Engineer: The target is a glyoxalase-like domain protein from Microbacterium laevaniformans: MTVSNLKSITLFVADQDAALAFYAHKLGFTVRQDVSNGEHRWLEVVPQNAQTGVLLLRPFPGIQAGTARGIMLAVPDVETAATELREAGVEVSGPTQMPWGLEATFSDPDGNGFVLSAA

The starting design is a 64-residue minibinder: GINYNDLTFDELIERAKEKLEEEAKEAEEIADSKGFSEDDKKYFIWVYIGKVVGIEEFLDVINQ

Computed backbone of the complex, before any changes:
């Protein structure tokens, strides 16, 4: 078996406009696809120059928004990234020194959890 | 051809059932097994076909 790529991950969010503002304007992701018909919206964002996208969808019945945990984002400097996120109004924990390096954590507006680590 | 933006969501999903019959049937069977309402089933079909075919290709087919 050969996996070619990690195509995308899905994160469930309650408010796609709020999510877009967070991912694009605070995290600096670019919009790969944003297409709608009526109230139904296909919204996919991606870290700059990355292949793997994040599909931001309203939950299906029985699914809670904001349940993802441990998504690691590589940044050039964890302290700088944490400072920039705090200046943008994001609550950030850390940085904390771990055996594998410095880590800081934060959540999106729905509670989906991320870890900043060095590239 | 048509423009999918001129369709209501109900019309878009009905057209998807016509143009992408196998994919829509697969999505409906999954949604039925989960007990989704008719409106939630339509939303599931939208997402399912978008993932299976690609959202841009899905809408291109709708526009035919």
């Amino acid at each position: 078996m050969t996996v070619s790529n990690l195509k995308s991950i899905t994160l469930f969010v309650a408010d796609q406009d709020a999510a877009l503002a967070f991912y694009a304007h605070k995290l600096g992701f670019t919009v790969r696809q944003d297409v709608s018909n009526g109230e139904h919206r296909w919204l996919e964002v991606v870290p700059q120059n990355a292949q793997t996208g994040v599909l931001l969808l309203r939950p299906f019945p029985g699914i809670q928004a904001g349940t993802a945990r441990g998504i690691m984002l590589a940044v050039p400097d964890v302290e700088t990234a944490a400072t920039e996120l705090r200046e943008a109004g994001v609550e950030v924990s850390g940085p904390t020194q771990m055996p594998w390096g410095l880590e800081a954590t934060f959540s999106d507006p729905d509670g989906n959890g991320f870890v900043l680590s060095a590239a | 051809g048509i423009n999918y933006n001129d369709l209501t969501f109900d019309e878009l999903i009905e057209r998807a059932k016509e143009k992408l019959e196998e994919e829509a049937k697969e999505a409906e069977e999954i949604a039925d097994s989960k007990g989704f309402s008719e409106d939630d089933k339509k939303y599931f079909i939208w997402v399912y076909i978008g993932k299976v075919v690609g959202i841009e290709e899905f809408l291109d087919v709708i526009n035919q």

How does it sit?

Analyst: All structures and effects here are model predictions, untested by experiment. The binder lies across the target's strands and adjoining loops. From its third helix, Tyr43, Phe44, Trp46 and Val47 cover target His40, Leu57 and Phe60, while Lys51 reaches target Thr10 and Trp42. Its fourth helix rests on target Val35, and its opening loop and first helix meet target Asn37. This is our parent sequence until a step improves on it.

Engineer: Does the Y4Q/D40L variant bind more tightly than the parent sequence?

Analyst: No, predicted binding is far weaker. In the parent, binder Tyr4 makes a backbone hydrogen bond to target Asn37, and binder Asp40 touches target Pro61. The variant cannot be placed reliably, so contacts don't explain the loss.

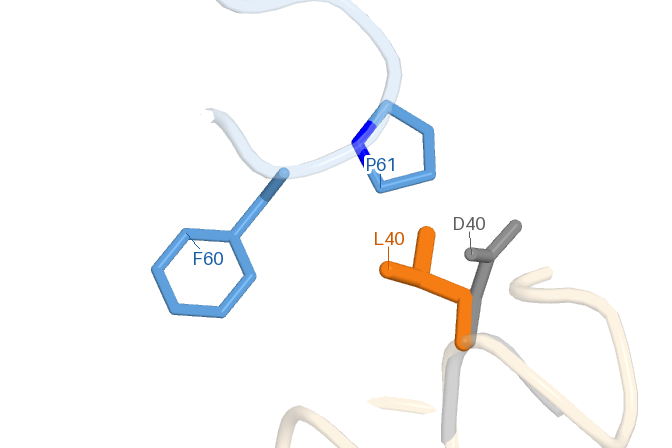
D40L overlaid on the parent's pose near target Phe60 and Pro61, with the old side chain gray, the new orange and target residues blue. Only one of the repeated predictions is pictured each time, with dashes for its possible hydrogen bonds; the description keeps to bonds found in a majority of the models.

Engineer: What does F9L/L12I/F36M do to affinity?

Analyst: It sharply lowers predicted affinity. Binder Phe9 and Leu12 originally meet target Asn37, and binder Phe36 meets target Pro61. The replacements stay hydrophobic, yet no dependable pose emerges, so shape may matter.

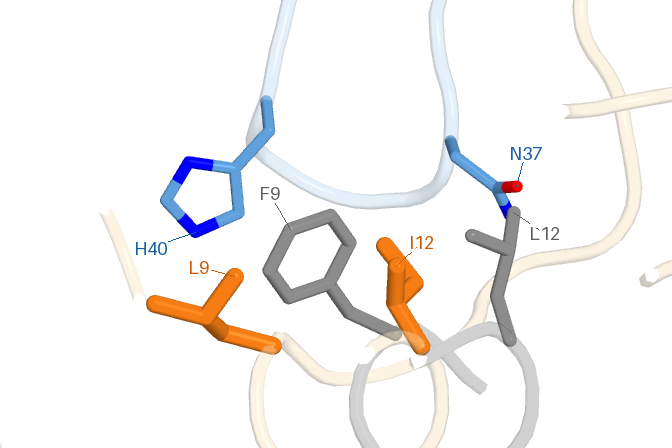
F9L and L12I beside target Asn37 and His40.

Engineer: If I introduce Y4N/L12M/V47F, what happens to binding?

Analyst: Computed binding decreases steeply, leaving no clear pose. Binder Val47 normally sits against target Leu57 and Phe60. Phenylalanine might crowd them, though the other mutations could contribute.

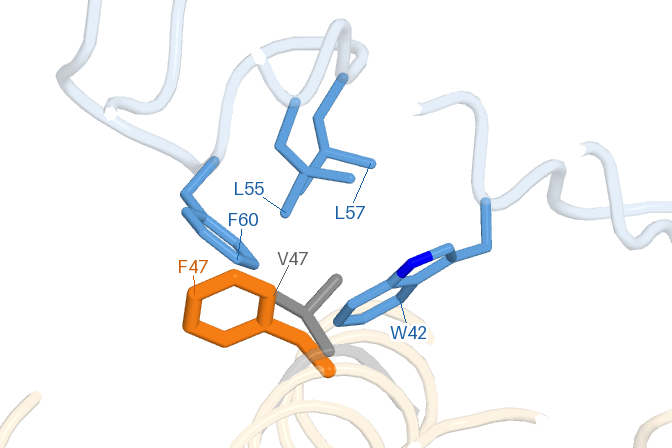
V47F among target Trp42, Leu55, Leu57 and Phe60.

Engineer: Does Y43Q/I55E/L59M strengthen the binder's hold?

Analyst: No, modelled binding gets much weaker, and placement becomes uncertain. Binder Tyr43 lies against target His40, Arg58 and Phe60 and hydrogen-bonds to the Arg58 backbone. Losing that ring may hurt, as may putting a charge where binder Ile55 covers target Val35 and Trp42.

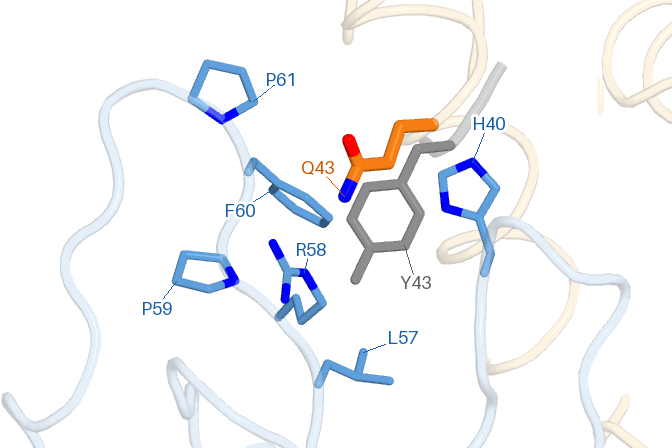
Y43Q near target His40, Arg58 and Phe60.

Engineer: Does F36Y/D40M/G50F/L59V leave binding better or worse?

Analyst: Far worse, by prediction, with no settled pose. Binder Gly50 only grazes target Trp42, and a ring may not fit there. But the other mutations alter contacts with target Pro61 and Val35, so the cause stays open.

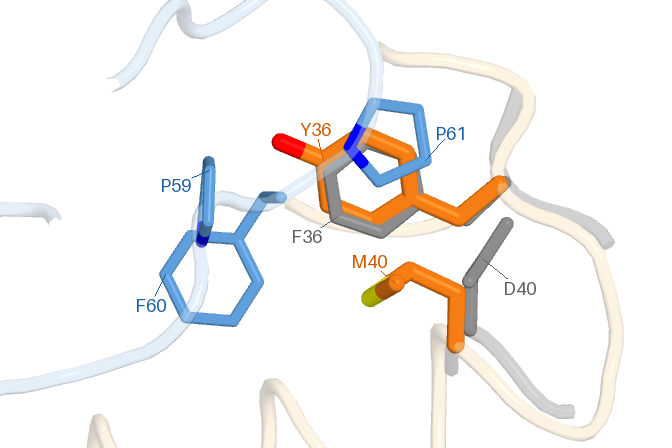
D40M and F36Y beside target Pro59, Phe60 and Pro61.

Engineer: Does L12K/F36L/F44M bind more tightly?

Analyst: No, expected binding is much weaker, without a reliable pose. This step removes binder rings that meet target Phe60 and Pro61 and puts a charge near target Asn37. Either could disturb packing.

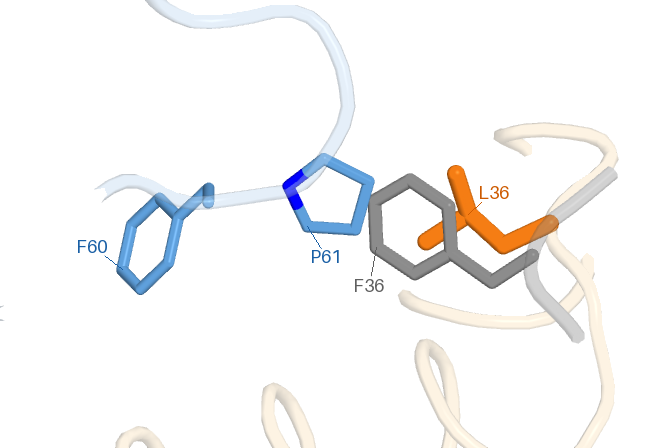
F36L next to target Phe60 and Pro61.

Engineer: How does G50W/I55M affect affinity?

Analyst: Predicted affinity falls greatly, and the binder's position is unresolved. Both sites adjoin target Trp42 in the parent. Replacing glycine with a large ring again suggests crowding, though that mutation isn't isolated.

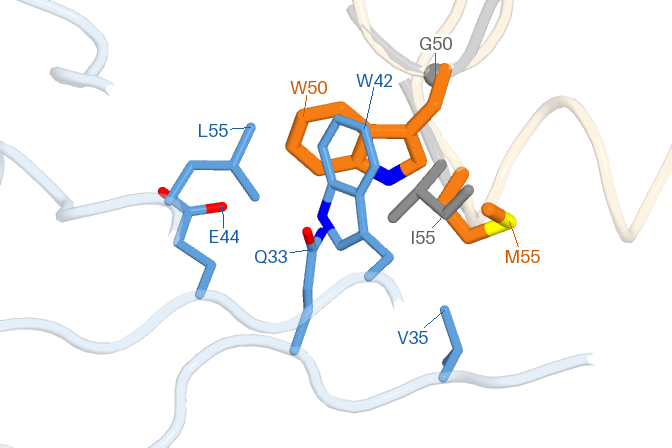
G50W and I55M overlaid on the parent's pose near target Gln33, Val35 and Trp42.

Engineer: Suppose I introduce L7D/F9K/I55K. What happens?

Analyst: Modelled binding decreases heavily, with no convincing pose. Charges replace hydrophobic binder residues near target Asn37, His40, Val35 and Trp42. Stripping water from some of those charges may cost too much.

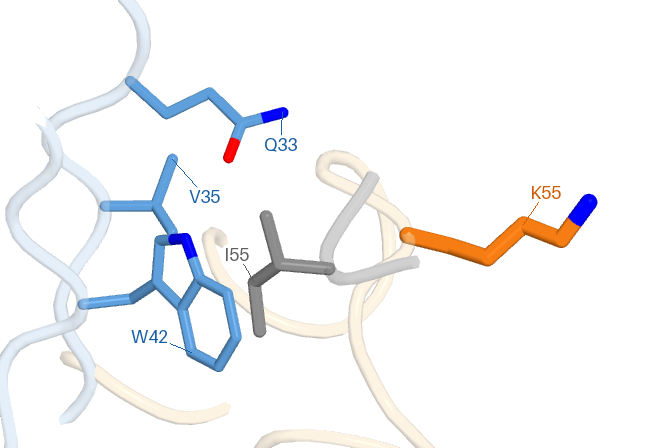
I55K overlaid on the parent's pose beside target Gln33, Val35 and Trp42.

Engineer: Does I2V/Y4M/E21P/I55M strengthen the hold?

Analyst: No, predicted binding stays roughly where it was. Binder Val2 gains backbone hydrogen bonds with target Asp34 and Ser36, while binder Met4 loses the bond to Asn37. Binder Met55 keeps target Val35 and Trp42 but loses Gln33, and binder Pro21 makes no steady contact. Gains and losses may cancel. The starting design remains the parent sequence.

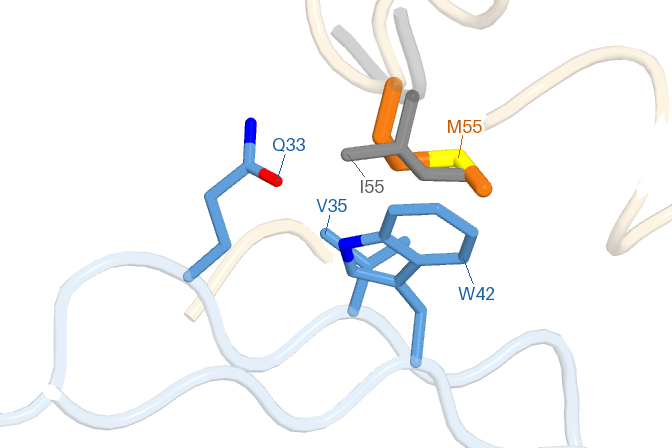
I55M with target Gln33, Val35 and Trp42.

Engineer: Is binding better or worse with F36I/Y43N?

Analyst: Much worse in the prediction, with no trustworthy placement. Both binder rings originally lean on the target loop from Arg58 to Pro61, which smaller side chains probably cover poorly.

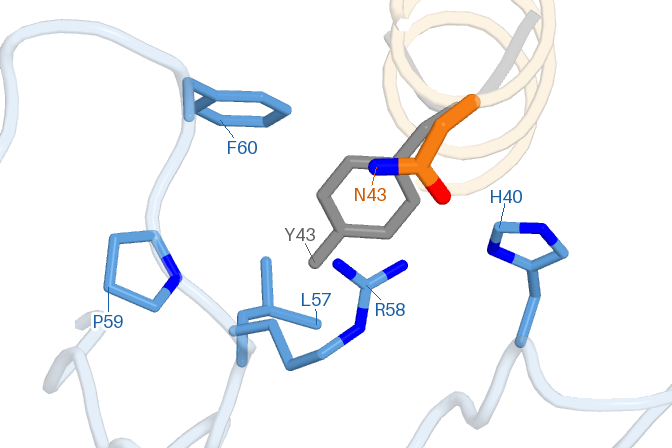
Y43N overlaid on the parent's pose near target His40, Arg58 and Phe60.

Engineer: Does N5H/F9H/F44G/I55L bind more tightly than the parent sequence?

Analyst: No, computed binding is far weaker, and no firm pose appears. Glycine removes binder Phe44's contact with target Phe60 and may loosen the helix, although the other mutations cloud that reading.

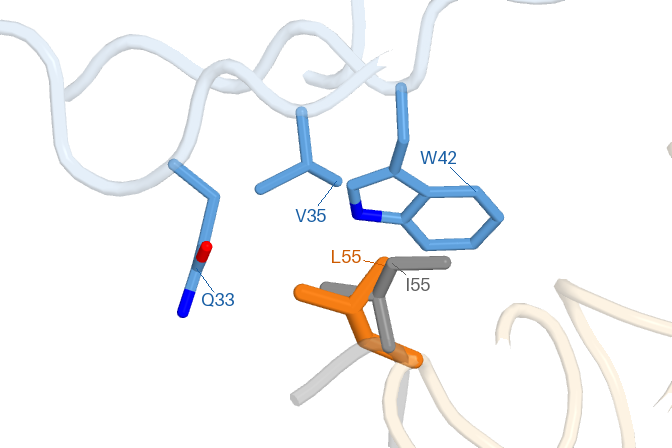
I55L beside target Gln33, Val35 and Trp42.

Engineer: What does F9E/W46F do to affinity?

Analyst: It raises predicted affinity. Binder Glu9 gives up target Asn37, keeps His40, touches Gly38 and hydrogen-bonds to the Glu39 backbone, a natural role for a carboxylate. Binder Phe46 reaches target Arg41 and Trp42 as well as His40, so the smaller ring may fit better. Binder Ile2 also pairs with the backbone of target Asp34 and Ser36. Both mutations enter the parent sequence, sharing the credit.

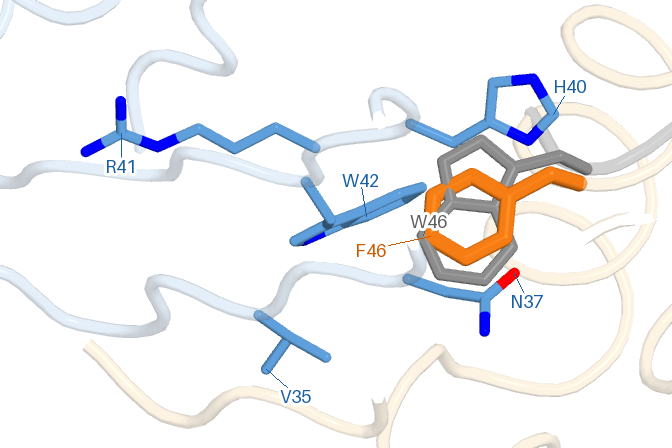
W46F near target His40, Arg41 and Trp42.

Engineer: If I add L7M/F44R/L59F, what happens?

Analyst: Expected binding decreases sharply, and the pose becomes uncertain. Arginine puts charge where binder Phe44 meets target Phe60, and phenylalanine adds bulk against target Val35. Either might be responsible.

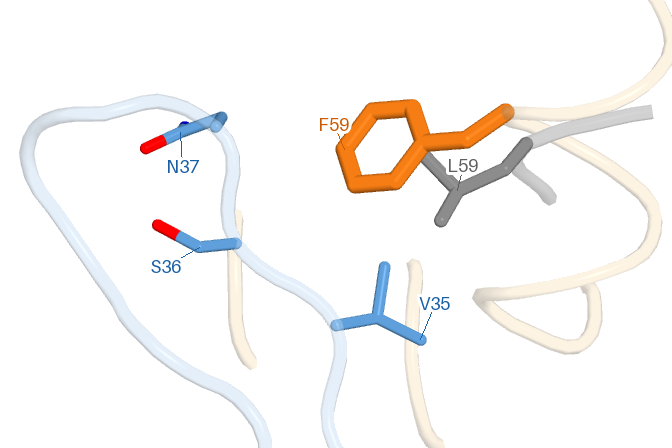
L59F beside target Val35, Ser36 and Asn37.

Engineer: Does L7F/L12F/F46E/K51Q strengthen the hold?

Analyst: No, predicted binding gets far weaker. Binder positions 7 and 12 lose target Asn37. Binder Glu46 hydrogen-bonds to that asparagine but abandons target His40, Arg41 and Trp42, probably a poor trade. Binder Gln51 retains lysine's contacts with target Thr10 and Trp42.

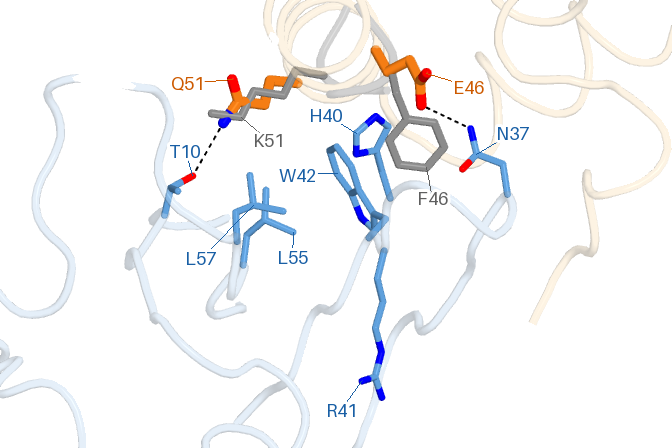
K51Q and F46E with target Thr10, Asn37, His40 and Trp42.

Engineer: Does F36Y/I55M/E56D/V61A leave binding better or worse?

Analyst: Better, as modelled. Binder Asp56 hydrogen-bonds to target Gln33, which glutamate merely touches, so the shorter acid may align better. Binder Tyr36 and Met55 keep their predecessors' partners, and binder Ala61 has no steady contact. The backbone pairing with target Asp34 and Ser36 disappears. No mutation is isolated, and all join the parent sequence.

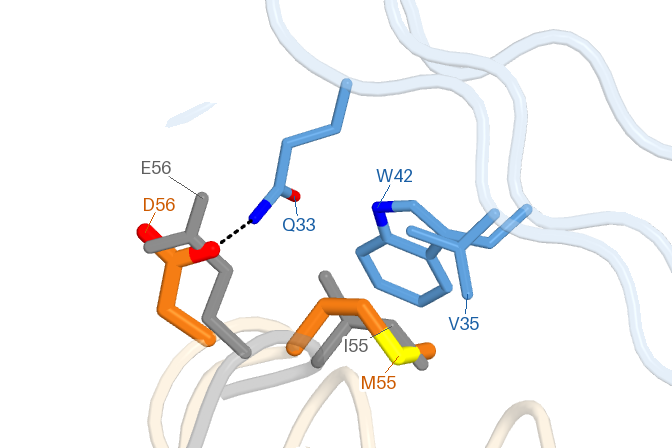
I55M and E56D near target Gln33, Val35 and Trp42.

Engineer: Does I2V/K51Y/V52K bind more tightly than that parent?

Analyst: Yes, it is predicted to bind more tightly. In this parent, binder Lys51 only touches target Trp42. Tyrosine keeps that contact, adds target Leu55 and Leu57, and hydrogen-bonds to Thr10, plausibly suiting a hydrophobic patch with a polar edge. Binder Val2 and Lys52 make no steady contact but could help indirectly. All three carry forward.

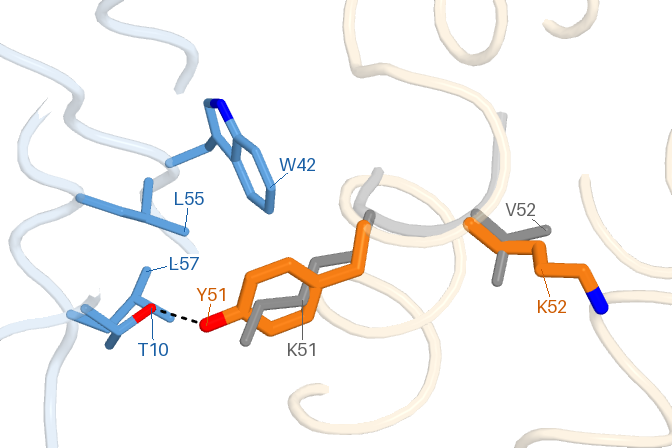
K51Y and V52K with target Thr10, Trp42, Leu55 and Leu57.

Engineer: Which design is best overall?

Analyst: The one carrying I2V/F9E/F36Y/W46F/K51Y/V52K/I55M/E56D/V61A, with a confidently modelled interface and far better predicted binding than the start: GVNYNDLTEDELIERAKEKLEEEAKEAEEIADSKGYSEDDKKYFIFVYIGYKVGMDEFLDAINQ

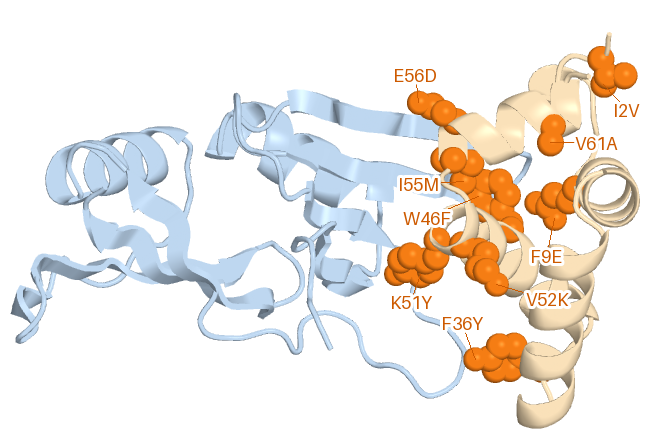
The final complex, with the target pale blue, the binder pale orange and mutated side chains as orange spheres.

Engineer: What does this target want from a binder?

Analyst: The predictions favor an aromatic helix face: binder Tyr43, Phe44, Phe46 and Tyr51 around a compact Val47, covering target His40, Trp42, Leu57 and Phe60. They also favor a ring at binder position 36 against target Pro61, and methionine or isoleucine at binder position 55 over target Val35 and Trp42. At the edges, they favor hydrogen-bond acceptors, with binder Glu9 reaching the target's Glu39 backbone and binder Asp56 reaching target Gln33.

Because the mutations come in groups, the cautions are inferences. On the binder, avoid bulky rings at 47 and 50, charges at 44, 46 and 55, replacing Leu12, and removing the rings at 36, 43 and 44.